# Mutating an antibody Fv against MJ0614

The target is the uncharacterized protein MJ0614 from Methanocaldococcus jannaschii.

Target sequence: MVMFMVFRILGRMTKIEKEIKEEEAKYDLIIKNEAKIEPIVAEEDMEFKQGDIKPIRIKKIKIPPMSVLLICPYGRHRVGHVVAVGEEVPMPIDVEREVDMAMFACGFEGEVKKGDLIGMLLILAAEKRE

Starting heavy (HC) and light (LC) chains, each numbered sequentially: VH: QVQLQESGPGLVKPSETLSLTCTVSGFSISKYHSHWVRQAPGKGLEWLGVIYSFGGTKYNTPFTSRLTISVDTSKNQFSLKLSSVTAADTAVYYCARLKSLSLDHWGQGTLVTVSS VL: EIVLTQSPDFQSVTPKEKVTITCRASQSILNSLHWYQQKPDQSPKLLIKHAKKLHSGIPSRFSGSGSGTDFTLTINSLEAEDAATYYCQQGYFLPLTFGQGTKLEIK

All structures and outcomes here come from computational prediction, and none has been measured in an experiment.

Trial 1. LC L30->W + LC L96->Y is predicted to stabilize the complex. In CDR-L1, LC L30 touches only target E34, whereas tryptophan also reaches target A35, K36, P64, I123 and A125. LC 96, in CDR-L3, makes no consistent contact before or after. The broad ring covering a partly nonpolar patch is the likelier source of the gain, though the mutations are not separated. Both are kept, and this design becomes the current lead.

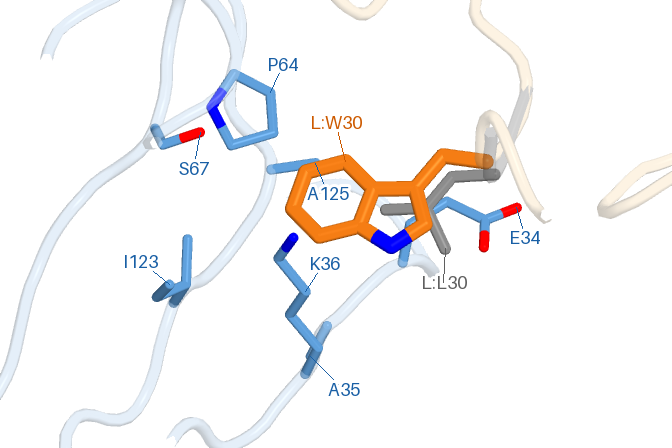
LC L30->W beside target E34, K36, P64, I123 and A125, with the old side chain in gray, the new one in orange and target residues in blue. Throughout, dashed lines are the polar contacts of just the one model drawn; some don't hold up in repeat predictions, and the text doesn't count them.

Trial 2. With HC F54->M + LC H50->E + LC F93->R, predicted affinity falls sharply. LC F93 in CDR-L3 lies against target K62, I63, P64 and E96. Arginine retains only K62 and brings a positive charge near target K36. LC E50 forms a salt bridge with target K32 but approaches the acidic E127, while HC M54 keeps target P92 and trades M91 for K18. Lost packing and repulsion at LC 93 offer a plausible explanation, although any of the mutations could contribute. None is kept.

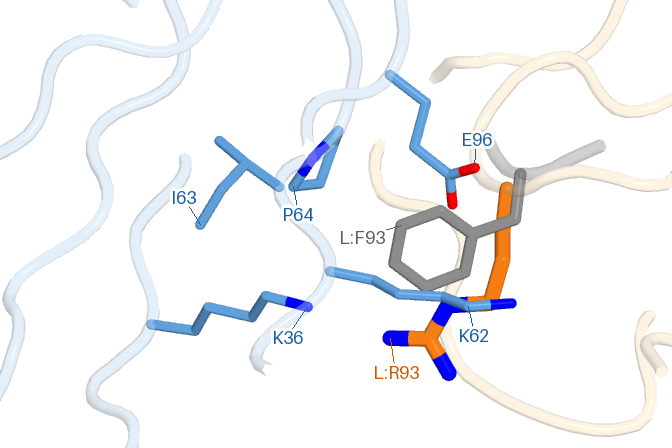
LC F93->R with target K36, K62, I63, P64 and E96.

Trial 3. LC N31->Y + LC H50->D leaves predicted binding essentially unchanged. LC 31 exchanges a hydrogen bond to target K32 for packing against E34. In CDR-L2, LC D50 pairs with target K32 but sits near E127, and LC K53 now lies close to target K32. Where opposite target charges are neighbors, repulsion may cancel the value of a new salt bridge. The current lead stands.

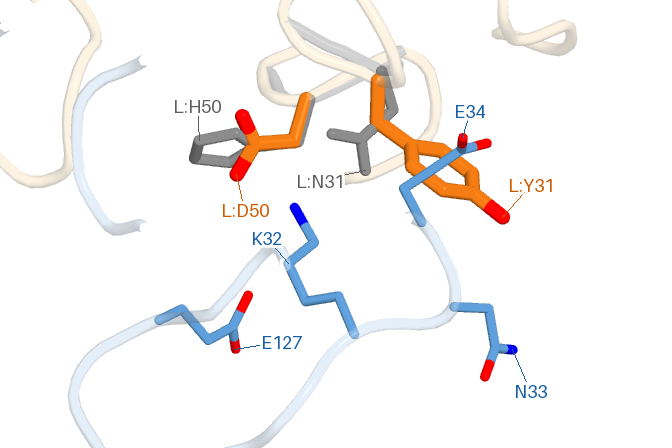
LC N31->Y + LC H50->D with target K32, N33, E34 and E127.

Trial 4. The variant LC W30->L + LC F93->L is expected to be a much weaker binder. The footprint of LC 30 shrinks to target E34 and A35, LC 93 loses target I63, and LC Y92 touches target K36 without its former hydrogen bond. Leucine is still hydrophobic, so this surface seems to favor the size and flat shape of aromatic rings. The loss cannot be divided between the two positions, and both rings stay.

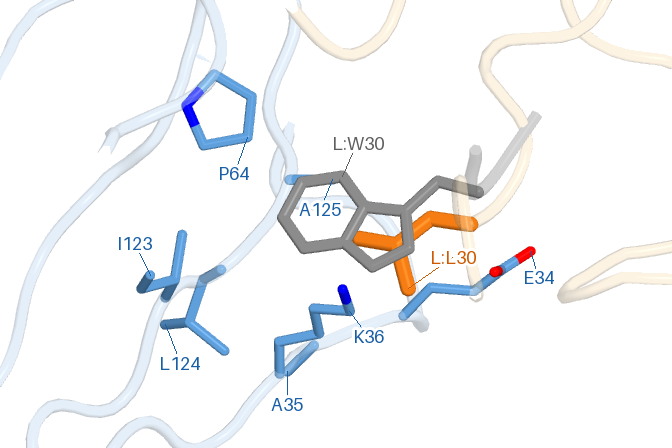
LC W30->L with target E34 to K36, P64 and I123 to A125.

Trial 5. For HC L98->R + HC L101->Q + LC N31->K, predicted affinity rises slightly. In CDR-H3, HC L98 has no lasting contact, but arginine reaches the backbone of target D94 and forms a salt bridge with E96. HC Q101 keeps target P65 and loses M66. LC K31 gives up the hydrogen bond to target K32 and only grazes E34. Nearby, HC Y52 gains a hydrogen bond to target E96, and the LC L94 backbone switches its hydrogen bond from target E96 to K62. Added polar contacts may suit this acidic loop, but the gain belongs to the set, which is carried forward whole.

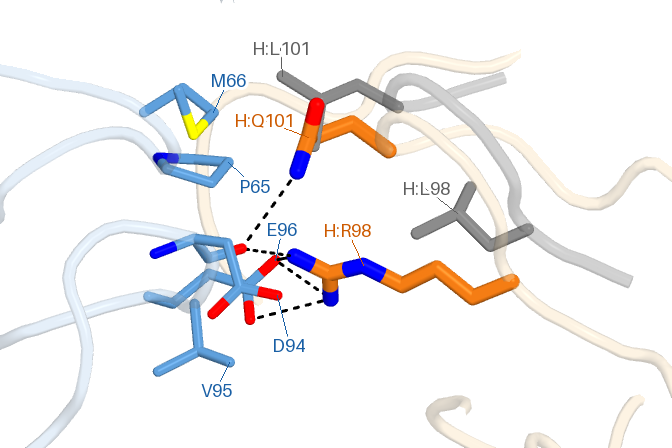
HC L101->Q + HC L98->R with target P65, M66, D94, V95 and E96.

Trial 6. HC Y52->I + HC S53->Y is predicted to destabilize the complex greatly. In CDR-H2, HC Y52 rests on target M91 and V95 while hydrogen bonding to E96. Isoleucine touches target P92 and V95 but has no hydroxyl. Target E96 also loses its salt bridge with HC R98 and a hydrogen bond that LC Y96 makes in the current lead. HC Y53 reaches target P92, where serine had no stable contact, but this apparently cannot offset the disrupted network. Both mutations are dropped.

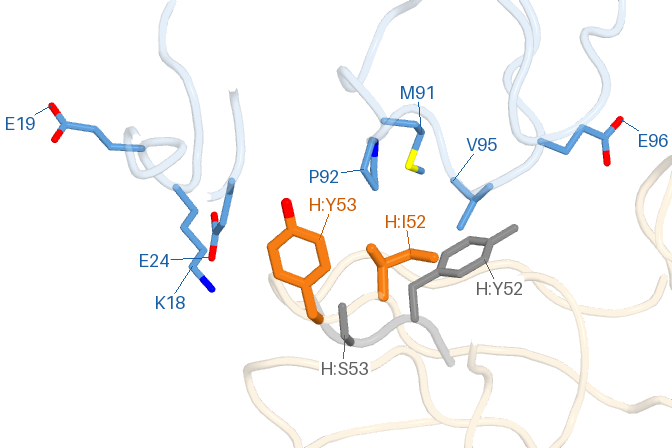
HC Y52->I + HC S53->Y with target K18, M91, P92, V95 and E96.

Trial 7. With HC R98->T + HC Q101->H + LC Y96->A, predicted binding is reduced. Threonine loses the arginine's links to target D94 and E96, alanine cannot supply the tyrosine's hydrogen bond to E96, and HC Y52 lets go of that glutamate too. HC H101 adds target M66, and the LC L94 backbone returns to target E96. Removing several side-chain partners from one carboxylate may explain the decline. The current lead is retained.

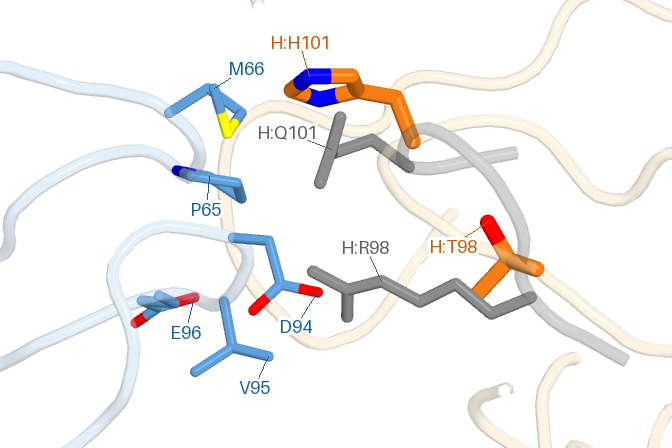
HC Q101->H + HC R98->T with target P65, M66, D94, V95 and E96.

Trial 8. After HC R98->D + HC Q101->L + LC K31->S, predicted affinity is about level. Aspartate loses the contacts with target D94 and E96, HC L101 still lies on target P65, and LC S31 hydrogen bonds to target E34. LC F93 and the LC L94 backbone regain target E96. These gains may compensate, or the arginine's salt bridge may be worth less than it looks. Nothing is carried forward.

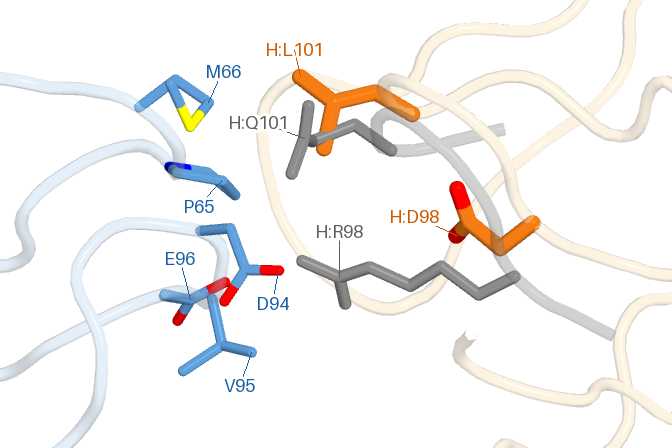
HC Q101->L + HC R98->D with target P65, M66, D94, V95 and E96.

Trial 9. HC G56->V is expected to give a slightly stronger binder. This CDR-H2 glycine has no regular contact, and valine just brushes target V89 and M91. A little extra nonpolar cover or a stiffer loop could help, but such faint contacts do not settle the cause. The valine joins the current lead.

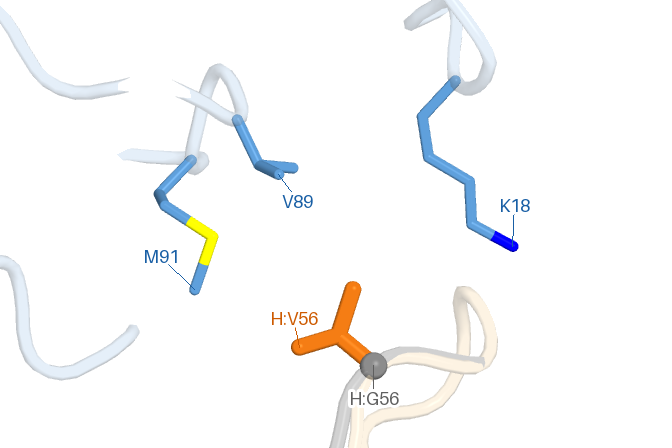
HC G56->V with target K18, V89 and M91.

Trial 10. LC K31->H makes little difference to predicted binding. In the current lead, the lysine now forms a salt bridge with target E34. Histidine replaces it with hydrogen bonding and packing against the same residue, which suggests that this glutamate accepts several kinds of partner. Lysine stays.

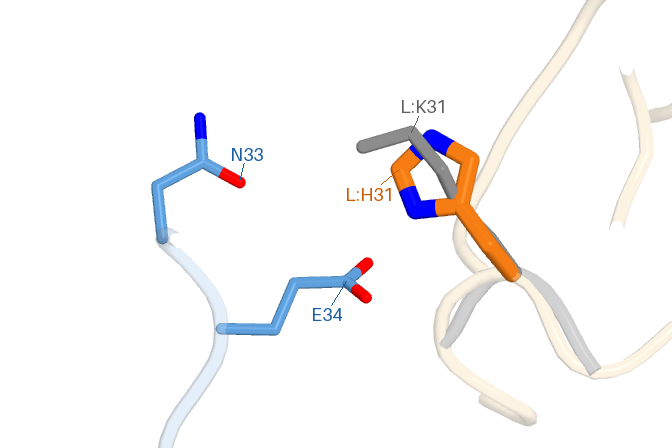
LC K31->H with target N33 and E34.

Trial 11. With HC F54->M alone, predicted affinity holds roughly steady. Methionine keeps target M91 and P92 but loses V95, while HC V56 settles against target M91. A flexible hydrophobic side chain seems sufficient here, which points to the LC mutations as the likelier cause of the loss in trial 2. The current lead keeps phenylalanine.

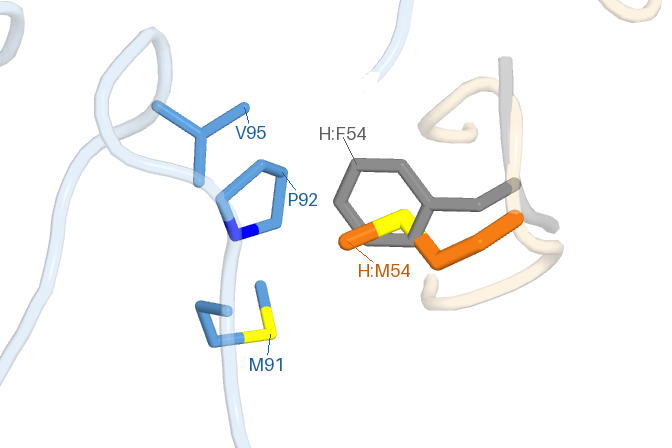
HC F54->M with target M91, P92 and V95.

Trial 12. HC Y52->L is predicted to destabilize the complex. Leucine holds target V95 but loses M91 and the hydrogen bond to E96, and the bond from LC Y96 to target E96 also disappears. This single mutation shows that the tyrosine matters in the model. As with isoleucine in trial 6, an aliphatic side chain seems unable to replace a ring and hydroxyl together. Tyrosine remains.

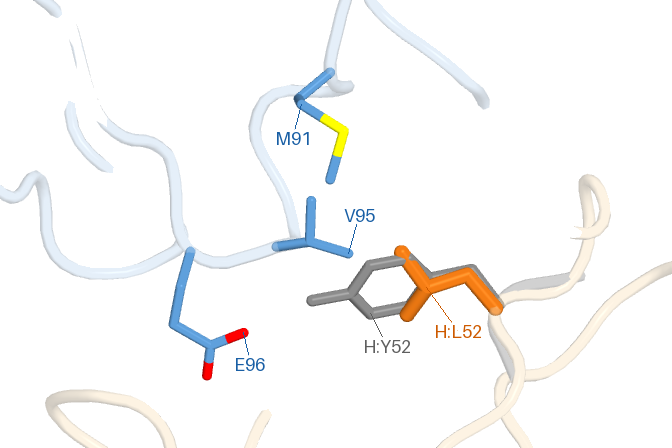
HC Y52->L with target M91, V95 and E96.

Trial 13. For HC H33->K + LC L94->K, predicted binding is greatly reduced. In the current lead, HC H33 of CDR-H1 hydrogen bonds to target D94 and touches V95, while LC L94 lies against target E96 and bonds to K62 through its backbone. The variant cannot be placed reliably on the target, so new contacts cannot explain the result. Nearby acidic residues are evidently no guarantee that lysine will fit, and the pair is discarded.

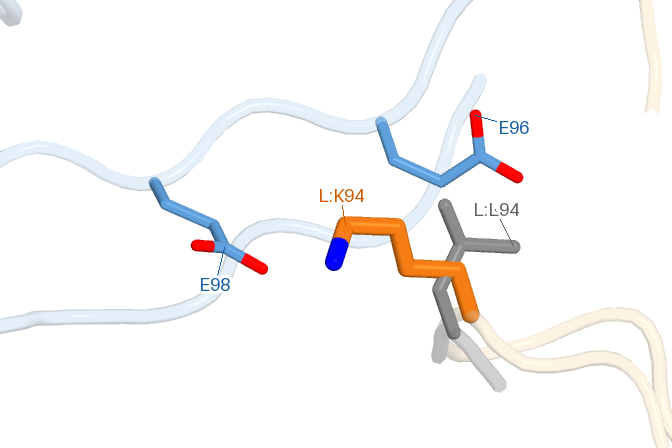
LC L94->K with target E96 and E98.

Trial 14. The reversion HC R98->L leaves predicted affinity about the same. Its bonds to target D94 and E96 vanish, as does the hydrogen bond from HC Y52, while LC F93 and the LC L94 backbone return to target E96. The arginine therefore looks dispensable, as trial 8 suggests, and cannot alone be credited for trial 5. This also casts suspicion on LC Y96->A in trial 7, and implies that HC Y52 offers more than its hydrogen bond. The current lead is unchanged.

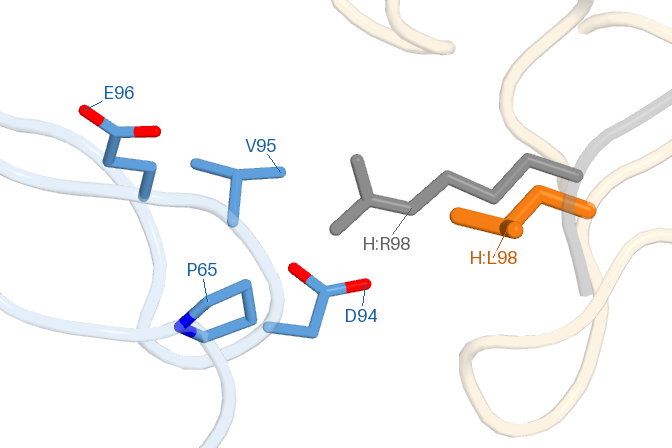
HC R98->L with target P65, D94, V95 and E96.

Trial 15. HC Y52->K + LC Y96->N is expected to make a far weaker binder. Both tyrosines hydrogen bond to target E96, and HC Y52 also covers target M91 and V95. Lysine and asparagine could in principle bond to a glutamate, but no dependable binding geometry emerges. Loss of the rings is a possible cause that the contacts cannot confirm. Neither mutation is kept.

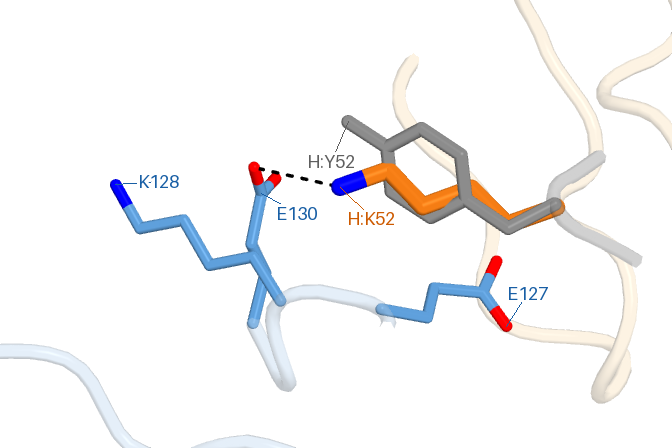
HC Y52->K, with the old binder superimposed on the new pose, beside target E127, K128 and E130.

The best design is the one from trial 9, carrying HC G56->V + HC L98->R + HC L101->Q + LC L30->W + LC N31->K + LC L96->Y. Its interface is modelled with confidence, and it is predicted to bind far better than the starting design.

Final sequence: VH: QVQLQESGPGLVKPSETLSLTCTVSGFSISKYHSHWVRQAPGKGLEWLGVIYSFGVTKYNTPFTSRLTISVDTSKNQFSLKLSSVTAADTAVYYCARRKSQSLDHWGQGTLVTVSS VL: EIVLTQSPDFQSVTPKEKVTITCRASQSIWKSLHWYQQKPDQSPKLLIKHAKKLHSGIPSRFSGSGSGTDFTLTINSLEAEDAATYYCQQGYFLPYTFGQGTKLEIK

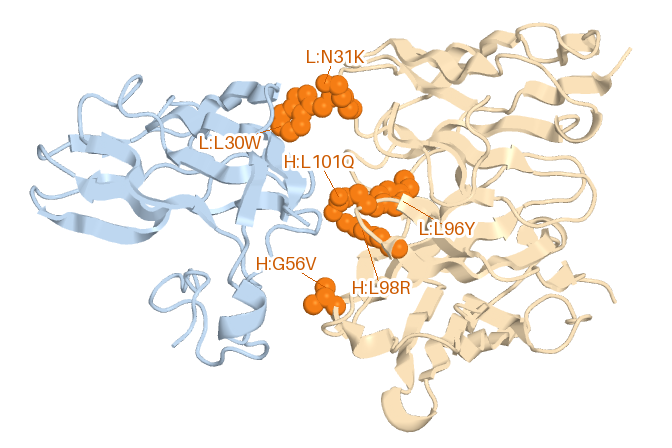
The whole final complex, with the target in pale blue, the binder in pale orange and side chains that differ from the start as orange spheres.

Against this target, the predictions favor aromatic side chains on two patches. On the first, LC W30 spans target E34 to K36, P64 and I123 to A125, with LC F93 covering target K62 to P64. On the second, HC Y52 lies on target M91 and V95 and joins LC Y96 in bonding to target E96. Of these rings, only HC Y52 is tested alone. HC H33 and LC L94 also look worth preserving, while the links from LC Y92 to target K36 and from LC K53 to target E127 persist but are untested.

The predictions allow more freedom elsewhere: phenylalanine or methionine at HC 54, arginine or leucine at HC 98, and lysine or histidine at LC 31. They slightly prefer valine to glycine at HC 56. They disfavor replacing the central rings with aliphatic or charged side chains, and placing lysines at HC 33 and LC 94 together. An extra salt bridge does not reliably raise predicted affinity, so it is a poor reason to give up aromatic packing.